# Shaping an antibody interface against an ArnR1-like winged helix domain

A proline, set in a loop among aspartates, a glutamine and an arginine, offers an antibody a small nonpolar foothold on a largely polar surface. It belongs to the target, an ArnR1-like winged helix-turn-helix domain-containing protein from Nitrososphaeria.

Target sequence: MDKRNRFEIVADILTVLEREGAMYKTQIANKCNLDTRMLGRYIDMLLDARLITHDPDQPRAFIITDEGRRYLILYRRIKQMLSDYEFNLH

Starting antibody Fv: VH: QVQLVQSGAEVKKPGASVKVSCKASGYGFIDLLSSWVRQAPGQGIEWMGWINVEYRTTNYAQKVQGRVTMTTDRSTSTAYMDLRSLRSDDTAVYYCARFVVDESDPPEDGEVKLVWGQGTTVTVSS VL: DVVMTQSPLSLPVTLGQPASISCRSSQSLLHAPGINFLNWFQQRPGQSPRRLIYKASNRDSGVPDRFSGSGSGTDFTLKISRVEAEDVGFYYCMQSLYYPFTFGGGTKVEIK

Backbone model:
């Protein structure tokens, strides 16, 4: 059972692409622990939002865009803020 | 083996349109991405754009944005490039380049091949 | 647009000797560690282009091992270890990281 929310799953996918460069759909699924149906929905969303795009030199692969890298920067800042907040409450 | 045959040479007047076809011969292959480039006489190569067949997404060079449409027809295994509002500086040889994989290959392990058409000369003159 | 600059523009070579072509981009083509979006194409006289190298150093299917690519960031090199008669023609680098994709001006390889 996947306990991650959508923002976490997107961040996981984009982080793997940022680190590895170009990756095929099944490689992303394995690295991000997603089944094929769920991954397919995320890929469609990420393409539509232009956070990823197709590798024009290896068309079965996906690559992160500059907007996708921007998502990761913002996501990591928000996560940092929440961690600081939770620390202060506990 | 997949071969790409492009439509024949075209002579057009400024302001007209041209639609170049790129038909794949053979069977049992999956089309992944079709790209188009052009080469003006005595010049280098200029990228025009691509269409991803599976996801139906396109990306066009800004120089031709608004004047170009790239499409595919799966039933005839043909890719098309439609260029409108032709100008004399559109005179070039137009090439299609298509990424294909054998339909019988495993989904993740099939060899992706980049295959080129023979080129289509488009001449735009008054 | 990313400007791709090739040198030399003309490269006369002797059969059996090595040849080297340089390509410089106006922006880094490094996308991820070790991953550069730099391609090399060959165009023989009267023929369509043919991809030789993708991702800076990967030979495409059916390309002889006498062709090799190297470089990272902004500086890239195509090497032919031993030039053969069939290697005559134009060679182009192309970047595929930033839209629009752009080619170098080309290098004409010819036998002396």
């Amino acid at each position: 059972m996947d306990k991650r929310n959508r923002f976490e799953i997107v961040a996981d996918i984009l982080t793997v692409l940022e680190r590895e460069g170009a990756m095929y759909k099944t490689q992303i699924a394995n690295k991000c622990n997603l089944d094929t149906r769920m991954l397919g929905r995320y890929i469609d969303m990420l393409l539509d939002a232009r956070l990823i795009t197709h590798d024009p030199d290896q068309p079965r692969a996906f690559i992160i865009t500059d907007e996708g890298r921007r998502y990761l920067i913002l996501y990591r800042r928000i996560k940092q803020m929440l961690s600081d907040y939770e620390f202060n409450l506990h | 083996q997949v071969q790409l045959v492009q439509s024949g040479a075209e002579v057009k007047k400024p302001g007209a349109s041209v639609k170049v076809s790129c038909k794949a011969s053979g069977y049992g292959f999956i089309d992944l991405l079709s790209s188009w480039v052009r080469q003006a006489p005595g010049q280098g190569i200029e990228w025009m754009g691509w269409i991803n067949v599976e996801y139906r997404t396109t990306n066009y060079a800004q120089k031709v944005q608004g004047r170009v449409t790239m499409t595919t027809d799966r039933s005839t295994s043909t890719a098309y490039m439609d260029l409108r509002s032709l100008r004399s500086d559109d005179t070039a040889v137009y090439y299609c380049a298509r990424f294909v994989v054998d339909e019988s290959d495993p989904p993740e392990d099939g060899e992706v091949k980049l295959v080129w058409g023979q080129g289509t000369t488009v001449t735009v003159s008054s | 647009d990313v400007v791709m600059t090739q040198s030399p523009l003309s490269l006369p070579v002797t059969l059996g000797q090595p040849a080297s072509i340089s390509c410089r981009s106006s922006q880094s083509l490094l996308h991820a560690p070790g991953i550069n979006f730099l391609n090399w194409f060959q165009q023989r006289p009267g023929q369509s282009p043919r991809r030789l190298i993708y991702k800076a150093s990967n030979r495409d299917s059916g390309v002889p091992d006498r062709f090799s690519g190297s470089g990272s960031g902004t500086d890239f090199t195509l090497k032919i270890s031993r030039v053969e008669a069939e290697d005559v023609g134009f060679y182009y680098c192309m970047q595929s990281l930033y839209y629009p994709f752009t080619f170098g001006g080309g290098t004409k390889v010819e036998i002396k």

All structures and binding effects described here are computed predictions, not measurements. Numbering is sequential along each chain. Binder residues carry the prefix VH or VL, and unprefixed residues belong to the target.

In the starting model, VH Leu32, VH Leu33 and VH Phe99 gather around that proline, Pro59, while VL Lys55 pairs with Asp55 and Asp57. Each step mutates the best design so far, called the template, and is judged against it.

## 1. VH E108M

The VH E108M variant's affinity is estimated to be close to that of the template. In CDR-H3, glutamate rests against Thr26, and methionine reaches Lys25 as well. Trading charge for a broader nonpolar contact brings no evident advantage, so the glutamate stays.

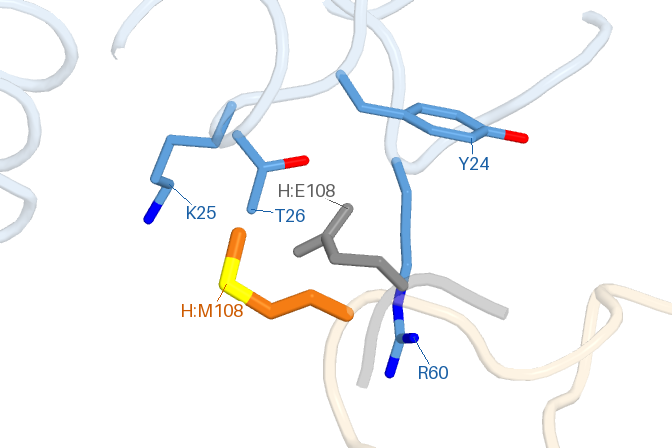
VH E108M, with the old side chain in gray, the new one in orange, and target Tyr24, Lys25, Thr26 and Arg60 in blue. Throughout, dashed lines are the polar contacts of just the one model drawn; only those that persist from model to model count as bonds in the text.

## 2. VL H31Y and VL Y54R

For binding to the target, VL H31Y with VL Y54R is predicted to be detrimental. In CDR-L1, tyrosine preserves the histidine's contacts with Ile63 and Ile64, including the hydrogen bond to the Ile64 backbone, but loses both side-chain and backbone hydrogen bonding to Arg69. In the framework, arginine lies against Gln58 as tyrosine does, and elsewhere VH Glu54 gains a salt bridge with Arg60.

The lost hold on Arg69 is a plausible cause, since an unprotonated histidine nitrogen can accept a hydrogen bond where the longer tyrosine may not fit. Neither mutation is tested alone, however, and both are dropped.

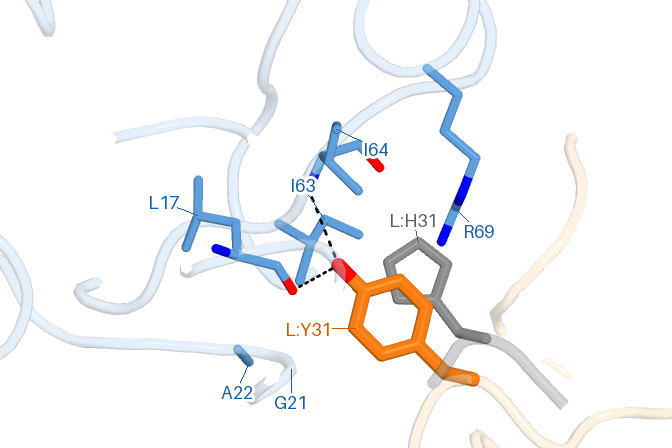
VL H31Y among target residues including Ile63, Ile64 and Arg69.

## 3. VH P106A

Modelling VH P106A suggests unchanged binding. The CDR-H3 proline only grazes Arg60, whereas the alanine backbone hydrogen-bonds to it, as does that of VH Gly110. Removing the ring may let the loop adjust, at a cost in rigidity that offsets the new bonds. The template is retained.

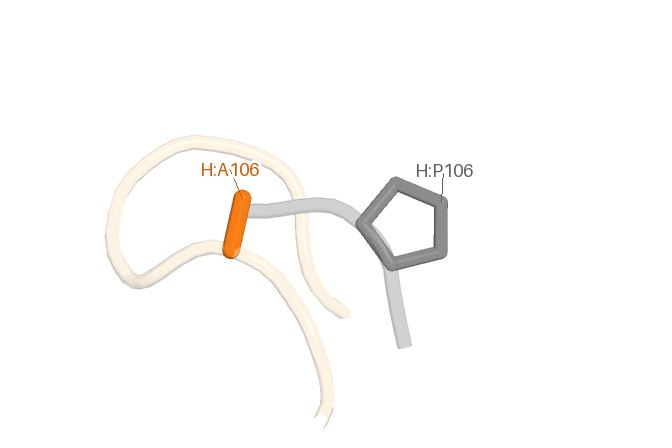
VH P106A, with no target residue near enough to draw.

## 4. VH N52E and VL F101Y

For this binder, VH N52E with VL F101Y is expected to be binding-neutral. In CDR-H2, glutamate still touches His54 but lacks the asparagine's hydrogen bond to it. In CDR-L3, either aromatic ring covers Pro56. VH Glu54 gains a salt bridge with Lys25, and the backbones of VH Glu108 and VH Gly110 bond to Arg60. These added polar contacts yield no net gain, and the pair is set aside.

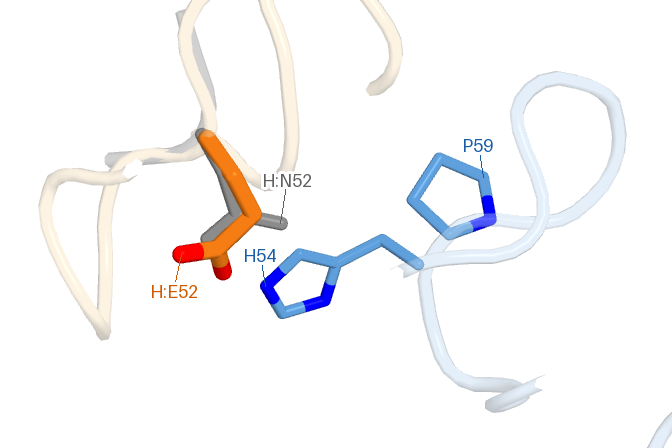
VH N52E beside target His54 and Pro59.

## 5. VH N52Q and VL N36H

With VH N52Q and VL N36H, affinity is estimated to be higher than that of the template. Glutamine stays against His54 without the asparagine's hydrogen bond, while VL position 36, in CDR-L1, has no lasting target contact before or after. The backbones of VH Glu108 and VH Gly110 again bond to Arg60.

Those bonds also appear in step 4, so they do not by themselves explain the improvement. A longer, uncharged amide may suit the His54 surface, or the new histidine may influence the shape of CDR-L1, but the credit cannot be divided. Both mutations enter the template.

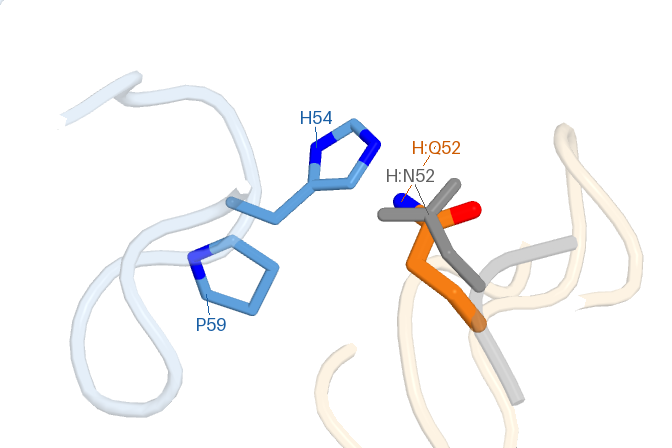
VH N52Q beside target His54 and Pro59.

## 6. VL L97G

For binding, VL L97G is predicted to be strongly detrimental. Neither residue at this CDR-L3 position steadily touches the target, yet hydrogen bonds disappear between the VH Glu108 backbone and Arg60, and between VL His31 and the Ile64 backbone. Glycine removes bulk and frees the main chain, so the leucine probably supports the loops that do make contact. It is kept.

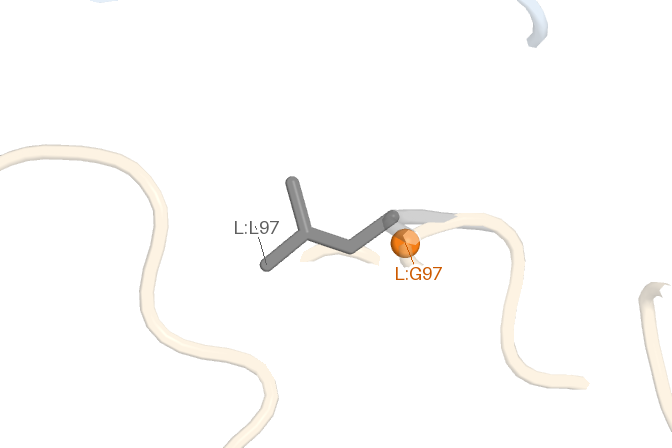
VL L97G, with no target residue within drawing distance.

## 7. VH G110Q

Evaluating VH G110Q suggests no change in predicted binding. The CDR-H3 glycine bonds to Arg60 through its backbone, whereas glutamine makes no persistent contact, and the VH Glu108 backbone also releases Arg60. These bonds therefore look dispensable, which argues against the lost Arg60 bond as the main cause in step 6. The mutation is not adopted.

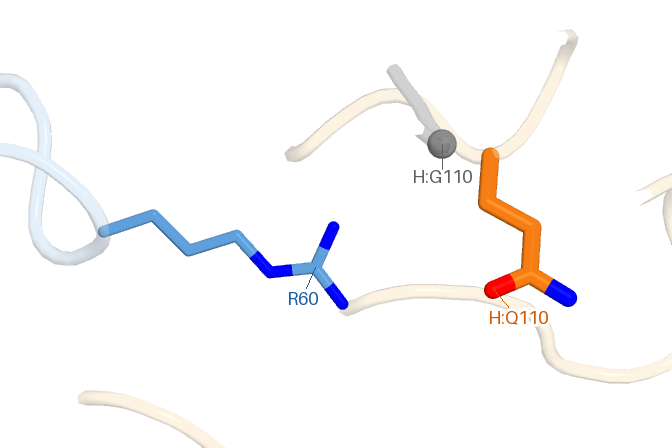
VH G110Q near target Arg60.

## 8. VL Y54Q

In this binder, VL Y54Q is computed to be binding-neutral. The framework tyrosine leans on Gln58, while glutamine merely brushes Asp57 and Gln58. Arg60 gains contact with VH Val101 and loses its bond to the VH Glu108 backbone. The aromatic contact appears to contribute little, though the template keeps it.

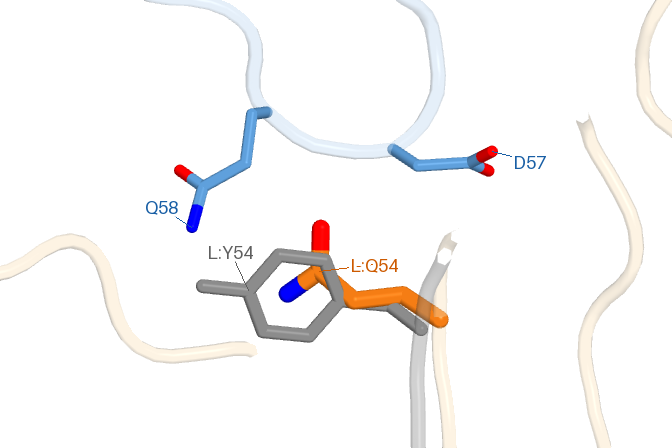
VL Y54Q alongside target Asp57 and Gln58.

## 9. VL F37H

The VL F37H variant's estimated affinity is about that of the template. In CDR-L1, phenylalanine spans Asp55 and Ile63, but histidine retains only Ile63, and VH Leu32 loses touch with Pro59. A smaller, more polar ring seems tolerated here without offering an advantage, and it is not carried forward.

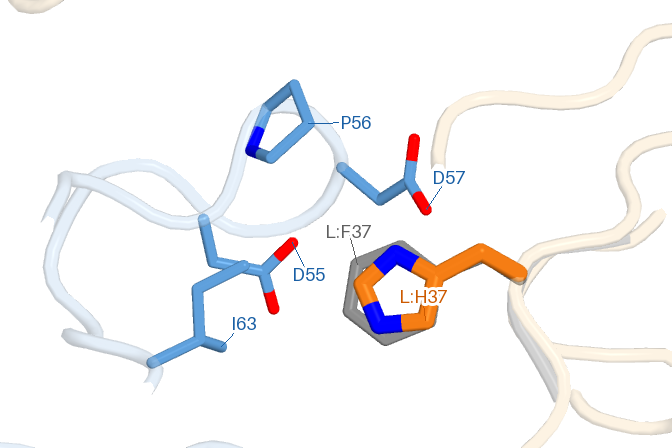
VL F37H with target Asp55, Pro56, Asp57 and Ile63.

## 10. VH F99N

For binding to the target, VH F99N is predicted to be beneficial. In CDR-H3, phenylalanine presses against Asp57 and Pro59, whereas asparagine touches only the proline. CDR-H2 becomes more engaged: VH Trp50 meets His54, VH Gln52 hydrogen-bonds to the Pro59 backbone, and VH Tyr55 picks up contact with Ile43. In exchange, VL Arg51 loses its hydrogen bond to the Asp57 backbone, VL Ser96 its bond to Asp57, and VL Tyr54 its contact with Gln58.

A bulky hydrophobic ring may be a poor neighbour for the Asp57 carboxylate, and a small amide may let the target loop settle toward CDR-H2. That mechanism is an inference, but the gain belongs to this single mutation, which joins the template.

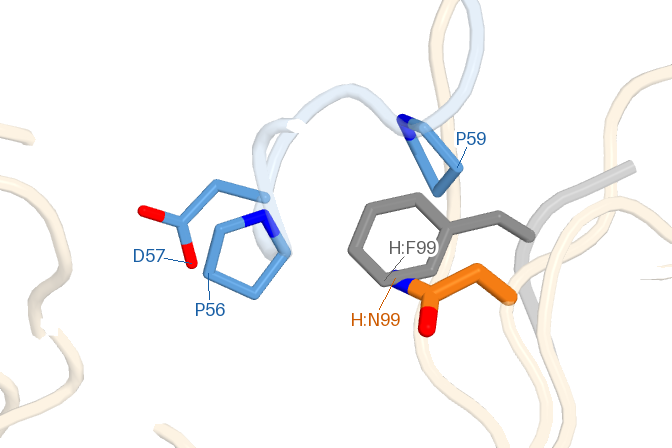
VH F99N next to target Pro56, Asp57 and Pro59.

## 11. VH D31V

Modelling VH D31V points to unchanged binding. Neither aspartate nor valine at this CDR-H1 position holds a target contact, which may be why replacing a charge with a nonpolar branch matters so little. The template stands.

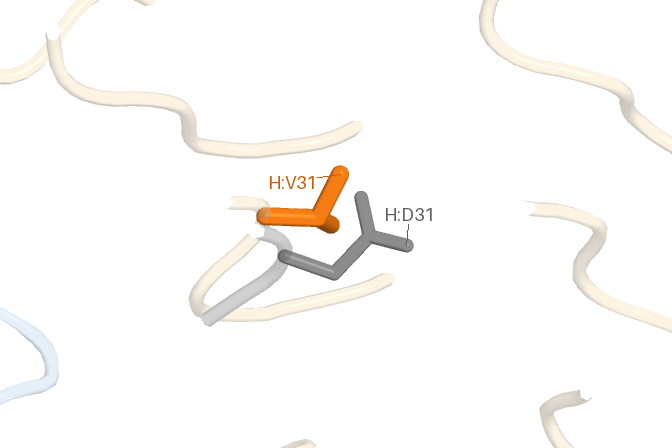
VH D31V, with no target residue close enough to show.

## 12. VL G34N

For this antibody, VL G34N is expected to be binding-neutral. This CDR-L1 position has no sustained contact with the target in either form. The loop apparently has room for an amide side chain but gives it no partner on the target, and glycine remains.

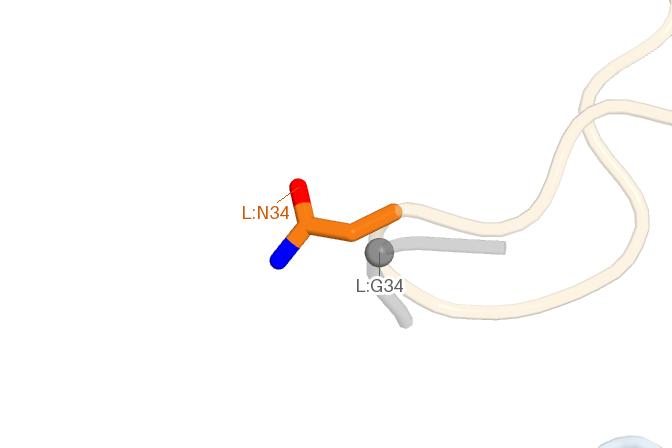
VL G34N, with no target residue in drawing range.

## 13. VH E103S and VL F101Y

The variant carrying VH E103S and VL F101Y is estimated to bind about as well as the template. The CDR-H3 position makes no stable target contact as glutamate or serine, and the CDR-L3 tyrosine meets Pro56 just as phenylalanine does. Together with step 4, this suggests that the added hydroxyl is tolerated, although it is never tested alone. Neither mutation is kept.

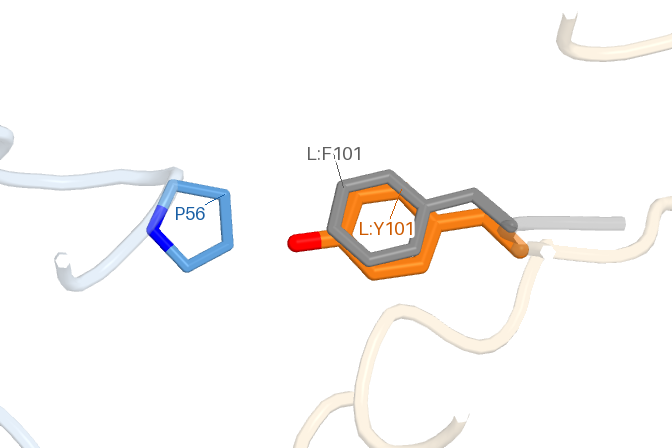
VL F101Y beside target Pro56.

## 14. VH V53D and VL L38F

For target binding, VH V53D with VL L38F is predicted to be neutral. These positions, in CDR-H2 and CDR-L1 respectively, lack consistent target contacts before and after. VH Val112 newly touches Pro59, perhaps through a small rearrangement, but the template is not displaced.

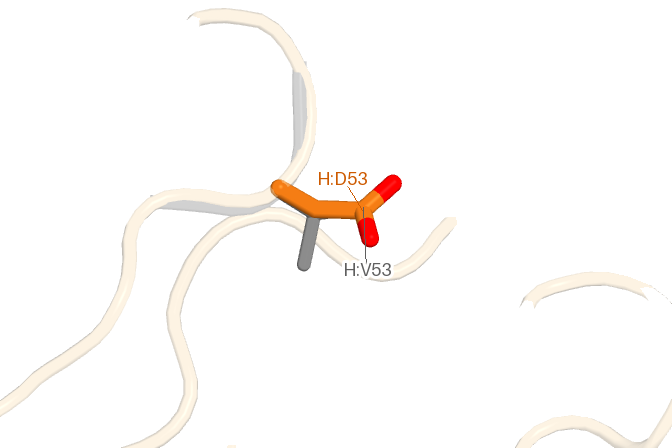
VH V53D, with no target residue near enough to appear.

## 15. VH E108D and VL A32L

Modelling VH E108D with VL A32L suggests unaltered binding. The shorter CDR-H3 aspartate keeps the glutamate's contact with Tyr24 and its hydrogen bonds to Tyr24 and Thr26, but no longer nestles against Thr26. In CDR-L1, alanine skims Glu18, Glu20 and Gly21, while leucine sits against Gly21.

Elsewhere, VH Trp50 and VL Ser96 reach Pro56, VL Tyr98 hydrogen-bonds to Asp66, and VL Phe37 leaves Asp55. The gains and losses may be small or may cancel, and the pair is not adopted.

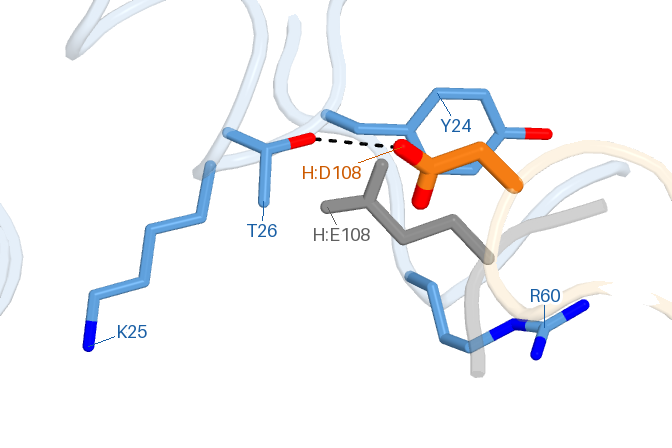
VH E108D with target Tyr24, Lys25, Thr26 and Arg60.

## The resulting design

The best design is the template established in step 10, carrying VH N52Q, VH F99N and VL N36H. Its predicted binding is far better than that of the starting Fv, and its interface is modelled with confidence.

Final sequence: VH: QVQLVQSGAEVKKPGASVKVSCKASGYGFIDLLSSWVRQAPGQGIEWMGWIQVEYRTTNYAQKVQGRVTMTTDRSTSTAYMDLRSLRSDDTAVYYCARNVVDESDPPEDGEVKLVWGQGTTVTVSS VL: DVVMTQSPLSLPVTLGQPASISCRSSQSLLHAPGIHFLNWFQQRPGQSPRRLIYKASNRDSGVPDRFSGSGSGTDFTLKISRVEAEDVGFYYCMQSLYYPFTFGGGTKVEIK

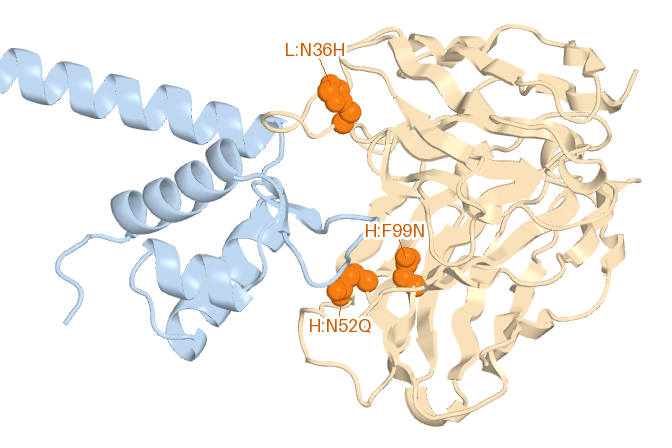
The whole final complex, with the target in pale blue, the binder in pale orange and the side chains that differ from the start as orange spheres.

## What this target wants from a binder

The predictions favor nonpolar cover for the target's prolines and polar partners for the aspartates beside them. VH Leu32 and VH Leu33 shelter Pro59, while VH Leu33 and the rings of VL Phe37 and VL Phe101 surround Pro56. Positive side chains meet the acids, with VL Lys55 bridging Asp55 and Asp57 and VL Arg51 pairing with Asp57. The large aromatic VH Tyr55 lies across Ile43, Leu47, His54 and Phe62. Most of these positions are never mutated, so their roles rest on the modelled structure.

Among the tested positions, the predictions favor a small amide over phenylalanine at VH 99, and glutamine at VH 52 together with histidine at VL 36. They also favor keeping leucine at VL 97 and, less certainly, histidine at VL 31, where it touches Ile63 and Ile64 and hydrogen-bonds to Arg69.

The changes to avoid are glycine at VL 97 and the combination of VL H31Y with VL Y54R. Extra peripheral contacts, including backbone hydrogen bonds to Arg60, bring no predicted gain in affinity by themselves.